Target, a DUF4426 domain-containing protein from Oleiagrimonas: MRSTRFRVAFGLIAGCLLSTAALAGNGVWTQGDLQIRYNALPATALPASSAQQLGVKHDSHQGLLNILVTRGKDGAETSLPADIQARAMTEAGSPVRIRVREVKDDNGISYLGVFTIRHSGTLRFDLDVTPRGAASQHIQFQHAFVVD

Starting design, a 93-residue minibinder: MSRVERFLRRAFRRFGPEQREEFLEMMESLERVFVAELRARGIEGLSREEYRRAFFDYVERHGIFILIFYFQNFKGNREVLSELYGLLSESNQ

Folding the sequences together gives this model.
């Protein structure tokens, strides 16, 4: 009876220790009415026609980093320009270069980072985002990719 | 039914024919990525309801950012965008 509870407790502790090394995935940073939304996905998450319009390869080895900065709340958000530096690193510690460009149209402004996913696995992202009129923010997150 | 699934079903009913086709193509792209991730994890044999819940959980965590990106950059619908921003804000509170 007591040995069963001991084994469960030991397993949970070990599992928790291992999971504490993981960074949060895609998400949002919020302060007041300012939001920085960041998301890493493979280009195959877009329709092929949309990838073509963006000038990116529609391929699971093509990674996309979307960064959207908005101000406002409750459906009254408007996008803002920002200065962005973005880098990623493989689990083995190899740097992954991210080319960031601005994407702007009548509906707003966002940022698209393009990078190569060589192997299935987790990439760790480091972002420095300076929204116009606000302080710079350092954001770290991770995302697991599956390539074909 | 999750909040994101209810929202998307309501938004879909408001679309005209062209937007409906674009939305379906986008959702199919998201589903293909989702299925590839299930396969990579060795997840099989989900019931129809388990699959739906897992898919819309995936959409809420990952796909909404792509939906916002898609509607902002291609055939934007200002009302849908505002609602998606609202949905994300509610999900993260």
């Amino acid at each position: 009876m007591r040995s069963t509870r001991f084994r469960v407790a030991f397993g949970l502790i070990a599992g928790c220790l291992l999971s504490t090394a993981a960074l949060a995935g895609n998400g949002v940073w919020t302060q007041g009415d300012l939001q920085i939304r960041y998301n890493a996905l493979p280009a195959t998450a877009l329709p092929a026609s949309s990838a073509q319009q963006l000038g990116v390869k529609h391929d699971s080895h093509q990674g996309l980093l979307n960064i959207l900065v908005t101000r406002g709340k409750d459906g009254a958000e408007t996008s803002l320009p920002a200065d962005i530096q973005a880098r990623a690193m493989t689990e083995a510690g190899s740097p992954v270069r991210i080319r960031v460009r601005e994407v702007k149209d009548d509906n707003g402004i966002s940022y698209l980072g393009v990078f190569t996913i060589r192997h299935s696995g987790t990439l760790r992202f480091d972002l420095d985002v300076t929204p116009r009129g606000a302080a710079s923010q350092h954001i770290q997150f991770q995302h697991a990719f599956v390539v074909d | 039914m999750s909040r994101v699934e209810r929202f998307l079903r309501r938004a879909f009913r408001r679309f005209g024919p062209e937007q409906r086709e674009e939305f379906l193509e986008m959702m199919e792209s998201l589903e293909r990525v989702f299925v590839a991730e299930l396969r990579a994890r060795g997840i099989e044999g989900l019931s129809r309801e388990e699959y739906r819940r897992a898919f819309f959980d995936y959409v809420e965590r990952h796909g909404i950012f792509i939906l916002i990106f898609y509607f902002q950059n291609f055939k934007g619908n200002r009302e849908v965008l505002s609602e998606l921003y609202g949905l994300l804000s509610e999900s993260n509170q």

The site combined a largely nonpolar target patch around L41, A45, L46, P47 and L54 with strands bearing R37, N39, N66 and L68. Binder helix 3 lay across both, flanked by helices 2 and 4. All structures and binding effects here were computed, not measured, so they remain predictions.

## Candidate 1

F69K/Q72E was expected to reduce affinity sharply. Binder F69 had rested against target L46, L54, N66 and L112, while Q72 only grazed the surface. The variant could not be placed reliably, but lysine probably suited those leucines poorly. The starting design remained the current lead.

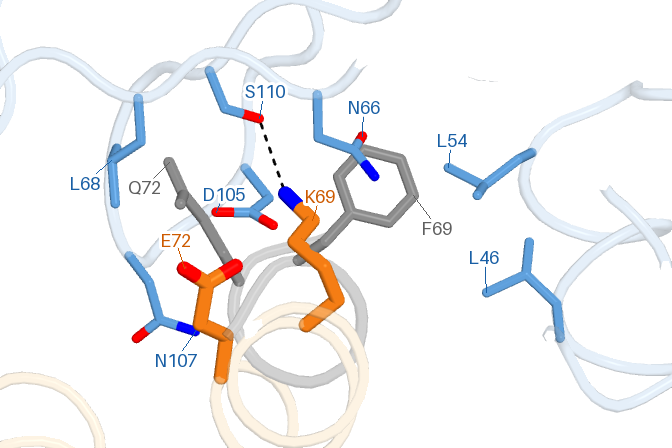
F69K/Q72E near target L46, L54 and D105, with old side chains gray, new ones orange and target residues blue. Here and below, any dashes link polar atoms that lie close in one sampled model; the description keeps to bonds found in a majority of the models.

## Candidate 2

F69M/N73D was also expected to reduce affinity, and its pose was uncertain. Methionine kept position 69 nonpolar but lacked the broad ring, while aspartate added charge where N73 had met target V103. Either could have been responsible.

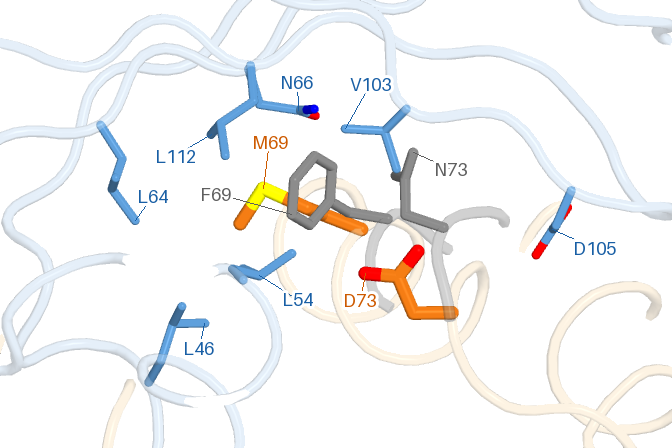
F69M/N73D with target L46, L54, V103 and L112.

## Candidate 3

A40M/N73F left expected affinity about the same and was not kept. Binder M40 touched target V146 as alanine had, and F73 reached L54 as well as V103. The pose shifted and binder Y70 lost target P47, perhaps cancelling any gain.

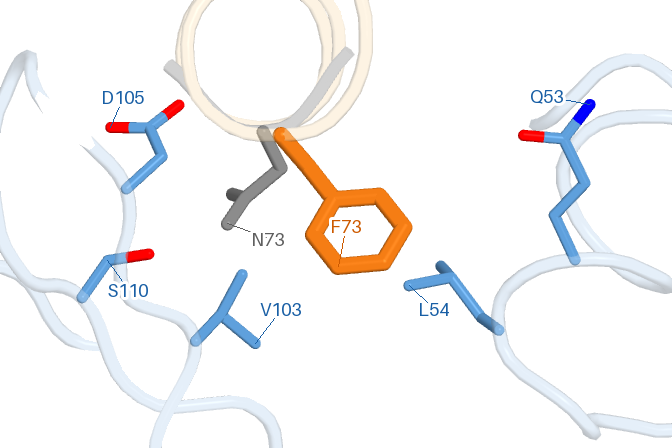
N73F beside target L54 and V103.

## Candidate 4

For E37R/A40R, a reduction in affinity was expected. Binder A40 had sat against target V146, with E37 just brushing it. No dependable pose emerged, though two long, charged side chains seemed a poor match for a valine.

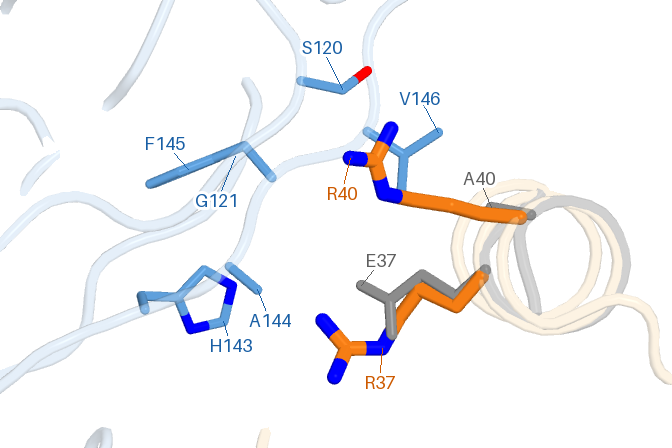
E37R/A40R laid onto the earlier pose, near target H143 and V146.

## Candidate 5

F65Q/I68E made little difference to expected affinity. Binder F65 had covered target N26, G27, R37 and N39, of which glutamine kept only N26. Binder E68 formed a salt bridge with target R37, but the shifted pose cost H62 its hydrogen bond with target N39. Gains and losses apparently balanced, and the current lead stood.

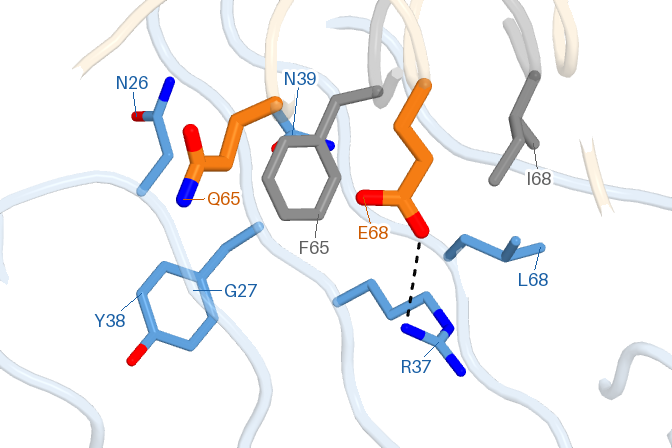
F65Q/I68E with target N26, R37 and N39.

## Candidate 6

Y58V/S89W was expected to lower affinity. Binder Y58 had only skimmed target L41, but S89 had hydrogen-bonded to R37 and E77. Bulky tryptophan was unlikely to reproduce those bonds, although no reliable pose was available to check.

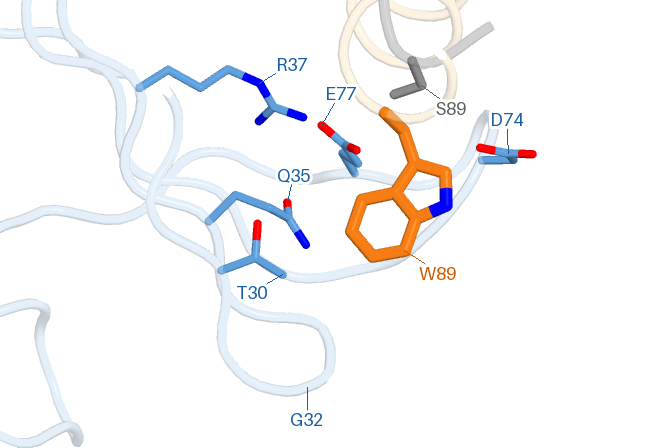
S89W near target R37 and E77.

## Candidate 7

Affinity was expected to fall with L30F/F69Q, whose placement was again uncertain. Glutamine put a polar amide where binder F69 had met the target's leucines, and phenylalanine added bulk where L30 had grazed target A45.

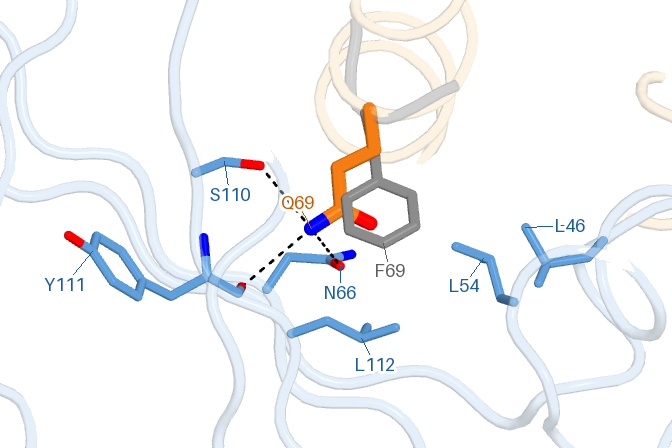
F69Q among target L46, L54, N66 and L112.

## Candidate 8

S29M/V33H was expected to reduce affinity. Binder S29 had lain against target L46 and P47, and V33 against P42, T44 and A45. Larger side chains may have crowded this close approach, but the variant's contacts could not be established.

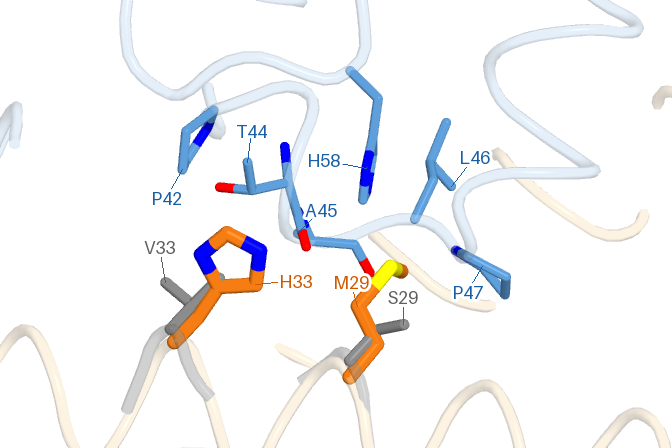
S29M/V33H laid onto the earlier pose, beside target P42, A45, L46 and P47.

## Candidate 9

A large loss of affinity was expected from Y58P/F74S, which gave no trustworthy pose. Serine removed the ring that had covered target S50, Q53 and L54. Proline, meanwhile, could have distorted binder helix 3, however slight the contact between Y58 and the target had been.

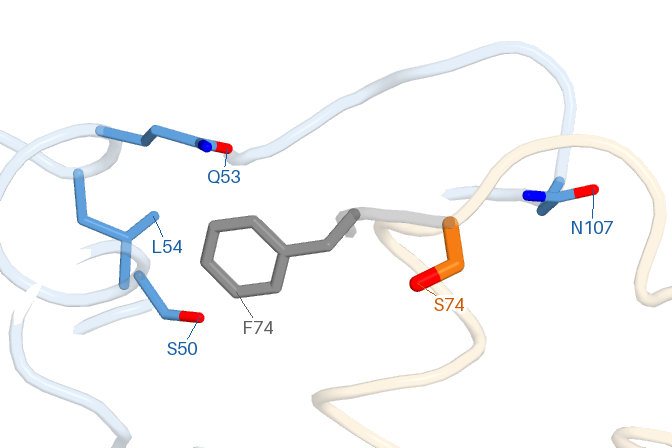
F74S laid onto the earlier pose, near target S50, Q53 and L54.

## Candidate 10

H62N/E83F was expected to enhance affinity and became the current lead. Binder H62 had made a backbone hydrogen bond with target N39, whereas N62 bonded to N26. Position 83 had no lasting target contact before or after. The new amide pairing was a plausible cause, though an indirect effect of F83 could not be excluded.

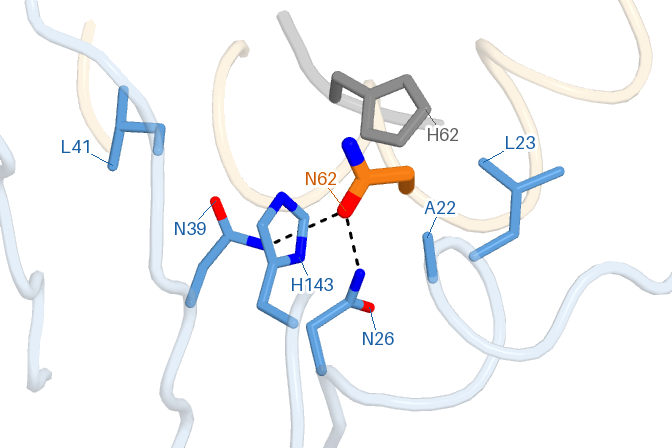
H62N with target N26 and N39.

## Candidate 11

F69L/Q72E was expected to reduce affinity greatly relative to the new lead. In a shifted pose, binder L69 lost target L54 and L112 and only brushed L46 and N66. Binder E72 gave up glutamine's backbone hydrogen bond with target N107 and sat near D105. Poorer packing and repulsion between the two acids probably both contributed.

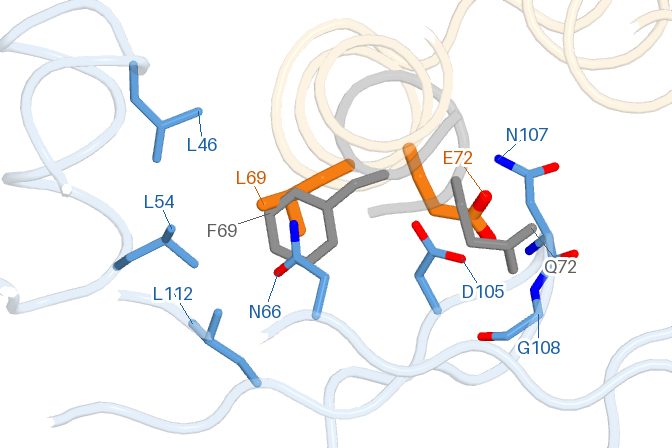
F69L/Q72E near target L46, L54, D105 and N107.

## Candidate 12

With I66F/I68Y, affinity was expected to rise, and this became the current lead. Binder I66 had touched only target L41, while F66 also reached L46, L64 and N66. Binder Y68 settled against target L68, which isoleucine had merely grazed. The pose shifted, and binder Q72 gained a hydrogen bond to target S110. Fuller nonpolar coverage was the likely benefit.

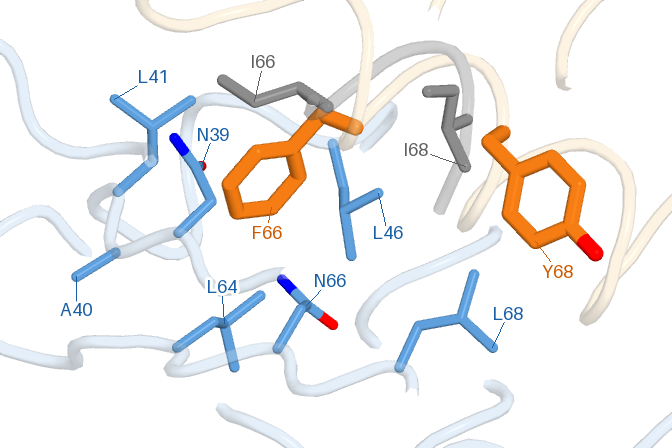
I66F/I68Y with target L41, L46, L64, N66 and L68.

## Candidate 13

F66I/Y85F was expected to cut affinity sharply. Restoring isoleucine shrank the contacts of binder position 66 to target L41 alone. Binder F85 still touched target T70 and E77, but lacked the hydroxyl for tyrosine's hydrogen bond to T70. The pose also moved, and either loss may have mattered.

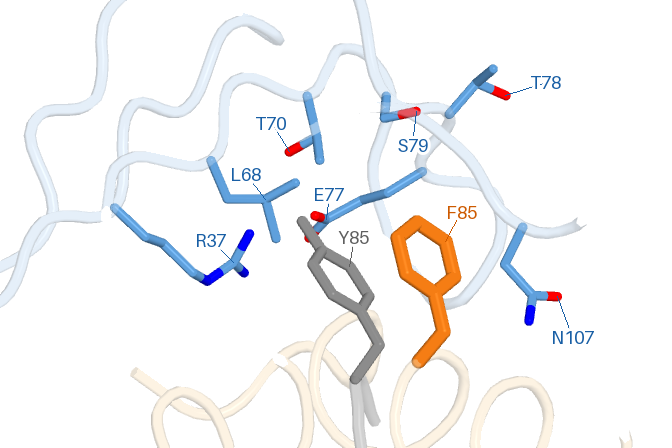
Y85F beside target T70 and E77.

## Candidate 14

L30F/A40I likewise brought a steep drop in expected affinity. Binder F30 pressed against target A45, and I40 touched A144 as well as V146. The pose shifted, forming some new hydrogen bonds but separating binder V33 from target T44 and Q72 from S110. The extra bulk may have displaced the binder.

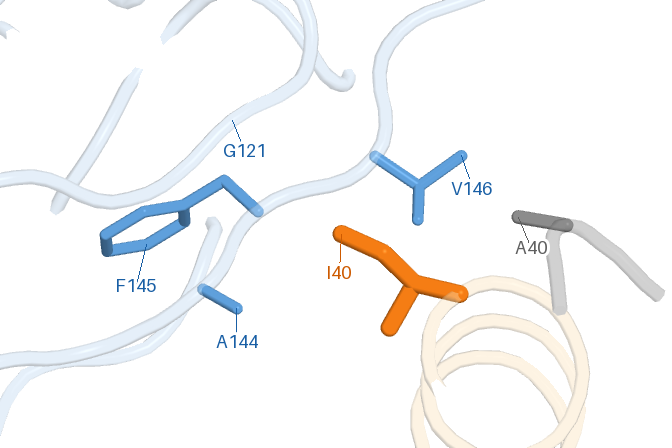
A40I near target A144 and V146.

## Candidate 15

R53Y/R78D was expected to reduce affinity. Binder position 53 stayed clear of the target, while position 78 went from brushing target D106 and N107 to brushing only N107. These contacts explained little, though losing a positive charge near D106 may have been unfavorable.

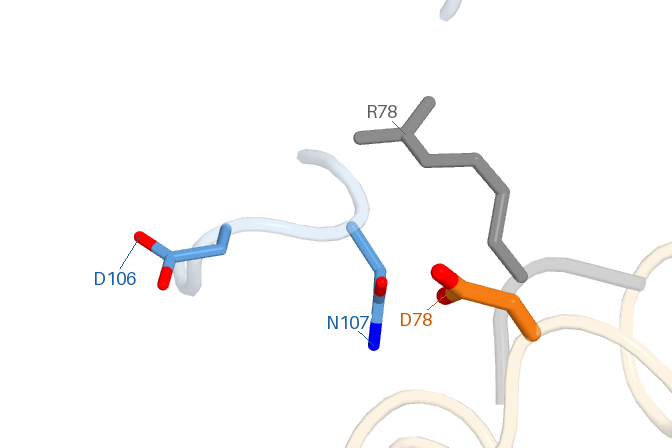
R78D with target D106 and N107.

## Candidate 16

Reduced affinity was also the expectation for F69R/Q72R. Binder R72 traded glutamine's bond to target S110 for a salt bridge with D105 and hydrogen bonds with N107. However, binder R69 lost the ring's contacts with target L46, N66 and L112, and the shifted pose pulled binder Y70 off P47 and F74 off S50 and L54. The polar gains apparently could not repay the lost packing.

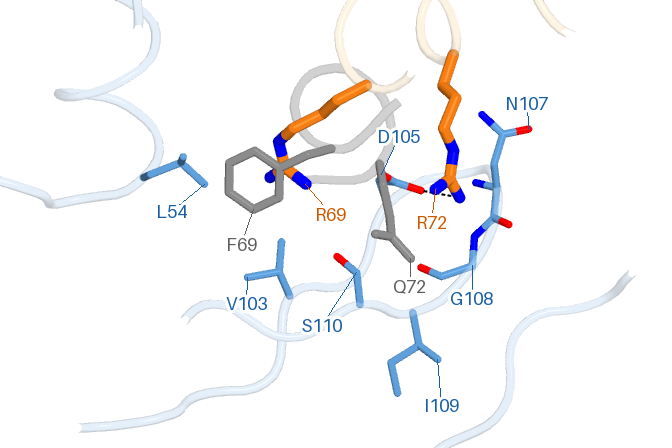
F69R/Q72R near target L54, V103, D105 and N107.

## Candidate 17

F65N/F66L was expected to enhance affinity greatly and became the current lead. Binder F65 had lain across the target's strands, from R37 to N39 and N66 to L68. N65 instead hydrogen-bonded to target N39 and to both the side chain and backbone of N66. Binder L66 kept target L41 and L46, exchanging L64 and N66 for A45, and binder N62 regained its bond to target N26.

A short amide seemed well matched to these asparagines, which the longer glutamine of candidate 5 had not bonded to. Because the mutations came together, neither could take sole credit.

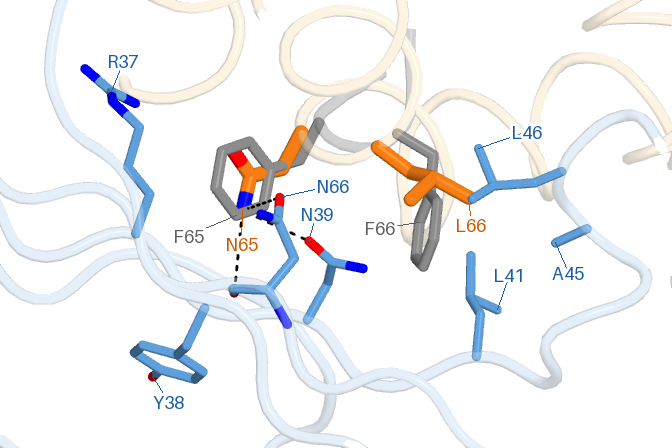
F65N/F66L with target N39, L41, A45, L46 and N66.

## What the target wants

Candidate 17 was the best design overall, with a confidently modelled interface and far higher expected affinity than the start. Its net mutations were H62N/F65N/I66L/I68Y/E83F.

Final design: MSRVERFLRRAFRRFGPEQREEFLEMMESLERVFVAELRARGIEGLSREEYRRAFFDYVERNGINLLYFYFQNFKGNREVLSFLYGLLSESNQ

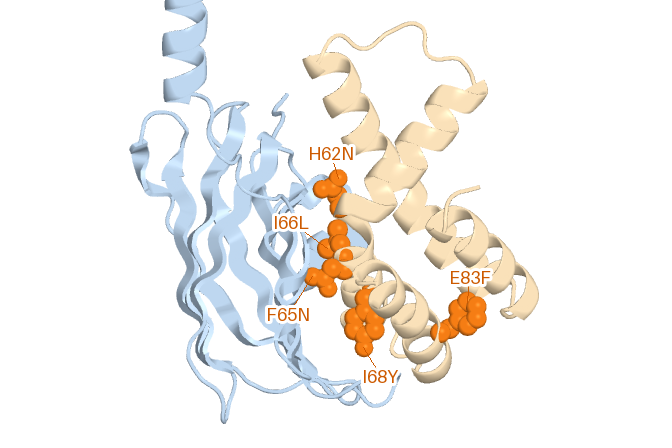
The final complex, with the target pale blue, the binder pale orange and side chains that differ from the start as orange spheres.

The predictions favored a binder whose helix 3 matched polar and nonpolar patches side by side. Asparagines at binder positions 62 and 65 supplied hydrogen bonds to target N26, N39 and N66. Position 66 did best with a nonpolar side chain reaching both target L41 and L46, and tyrosine at 68 covered target L68.

Binder F69, Y70 and F74 lined the target surface around L46, P47, S50, L54 and L112. Every candidate replacing F69 fared worse, though each carried a second mutation. Around this core, the favored design kept compact S29, V33 and A40 on helix 2, Q72 bonded to target S110, and Y85 and L88 against target E77 and R37.

With the same caution about paired mutations, the predictions argued against extra bulk at binder positions 29, 30, 33 and 89, acidic residues at 72 or 78 near target D105 and D106, and proline within helix 3. New salt bridges brought no predicted gain when aromatic packing was lost alongside them.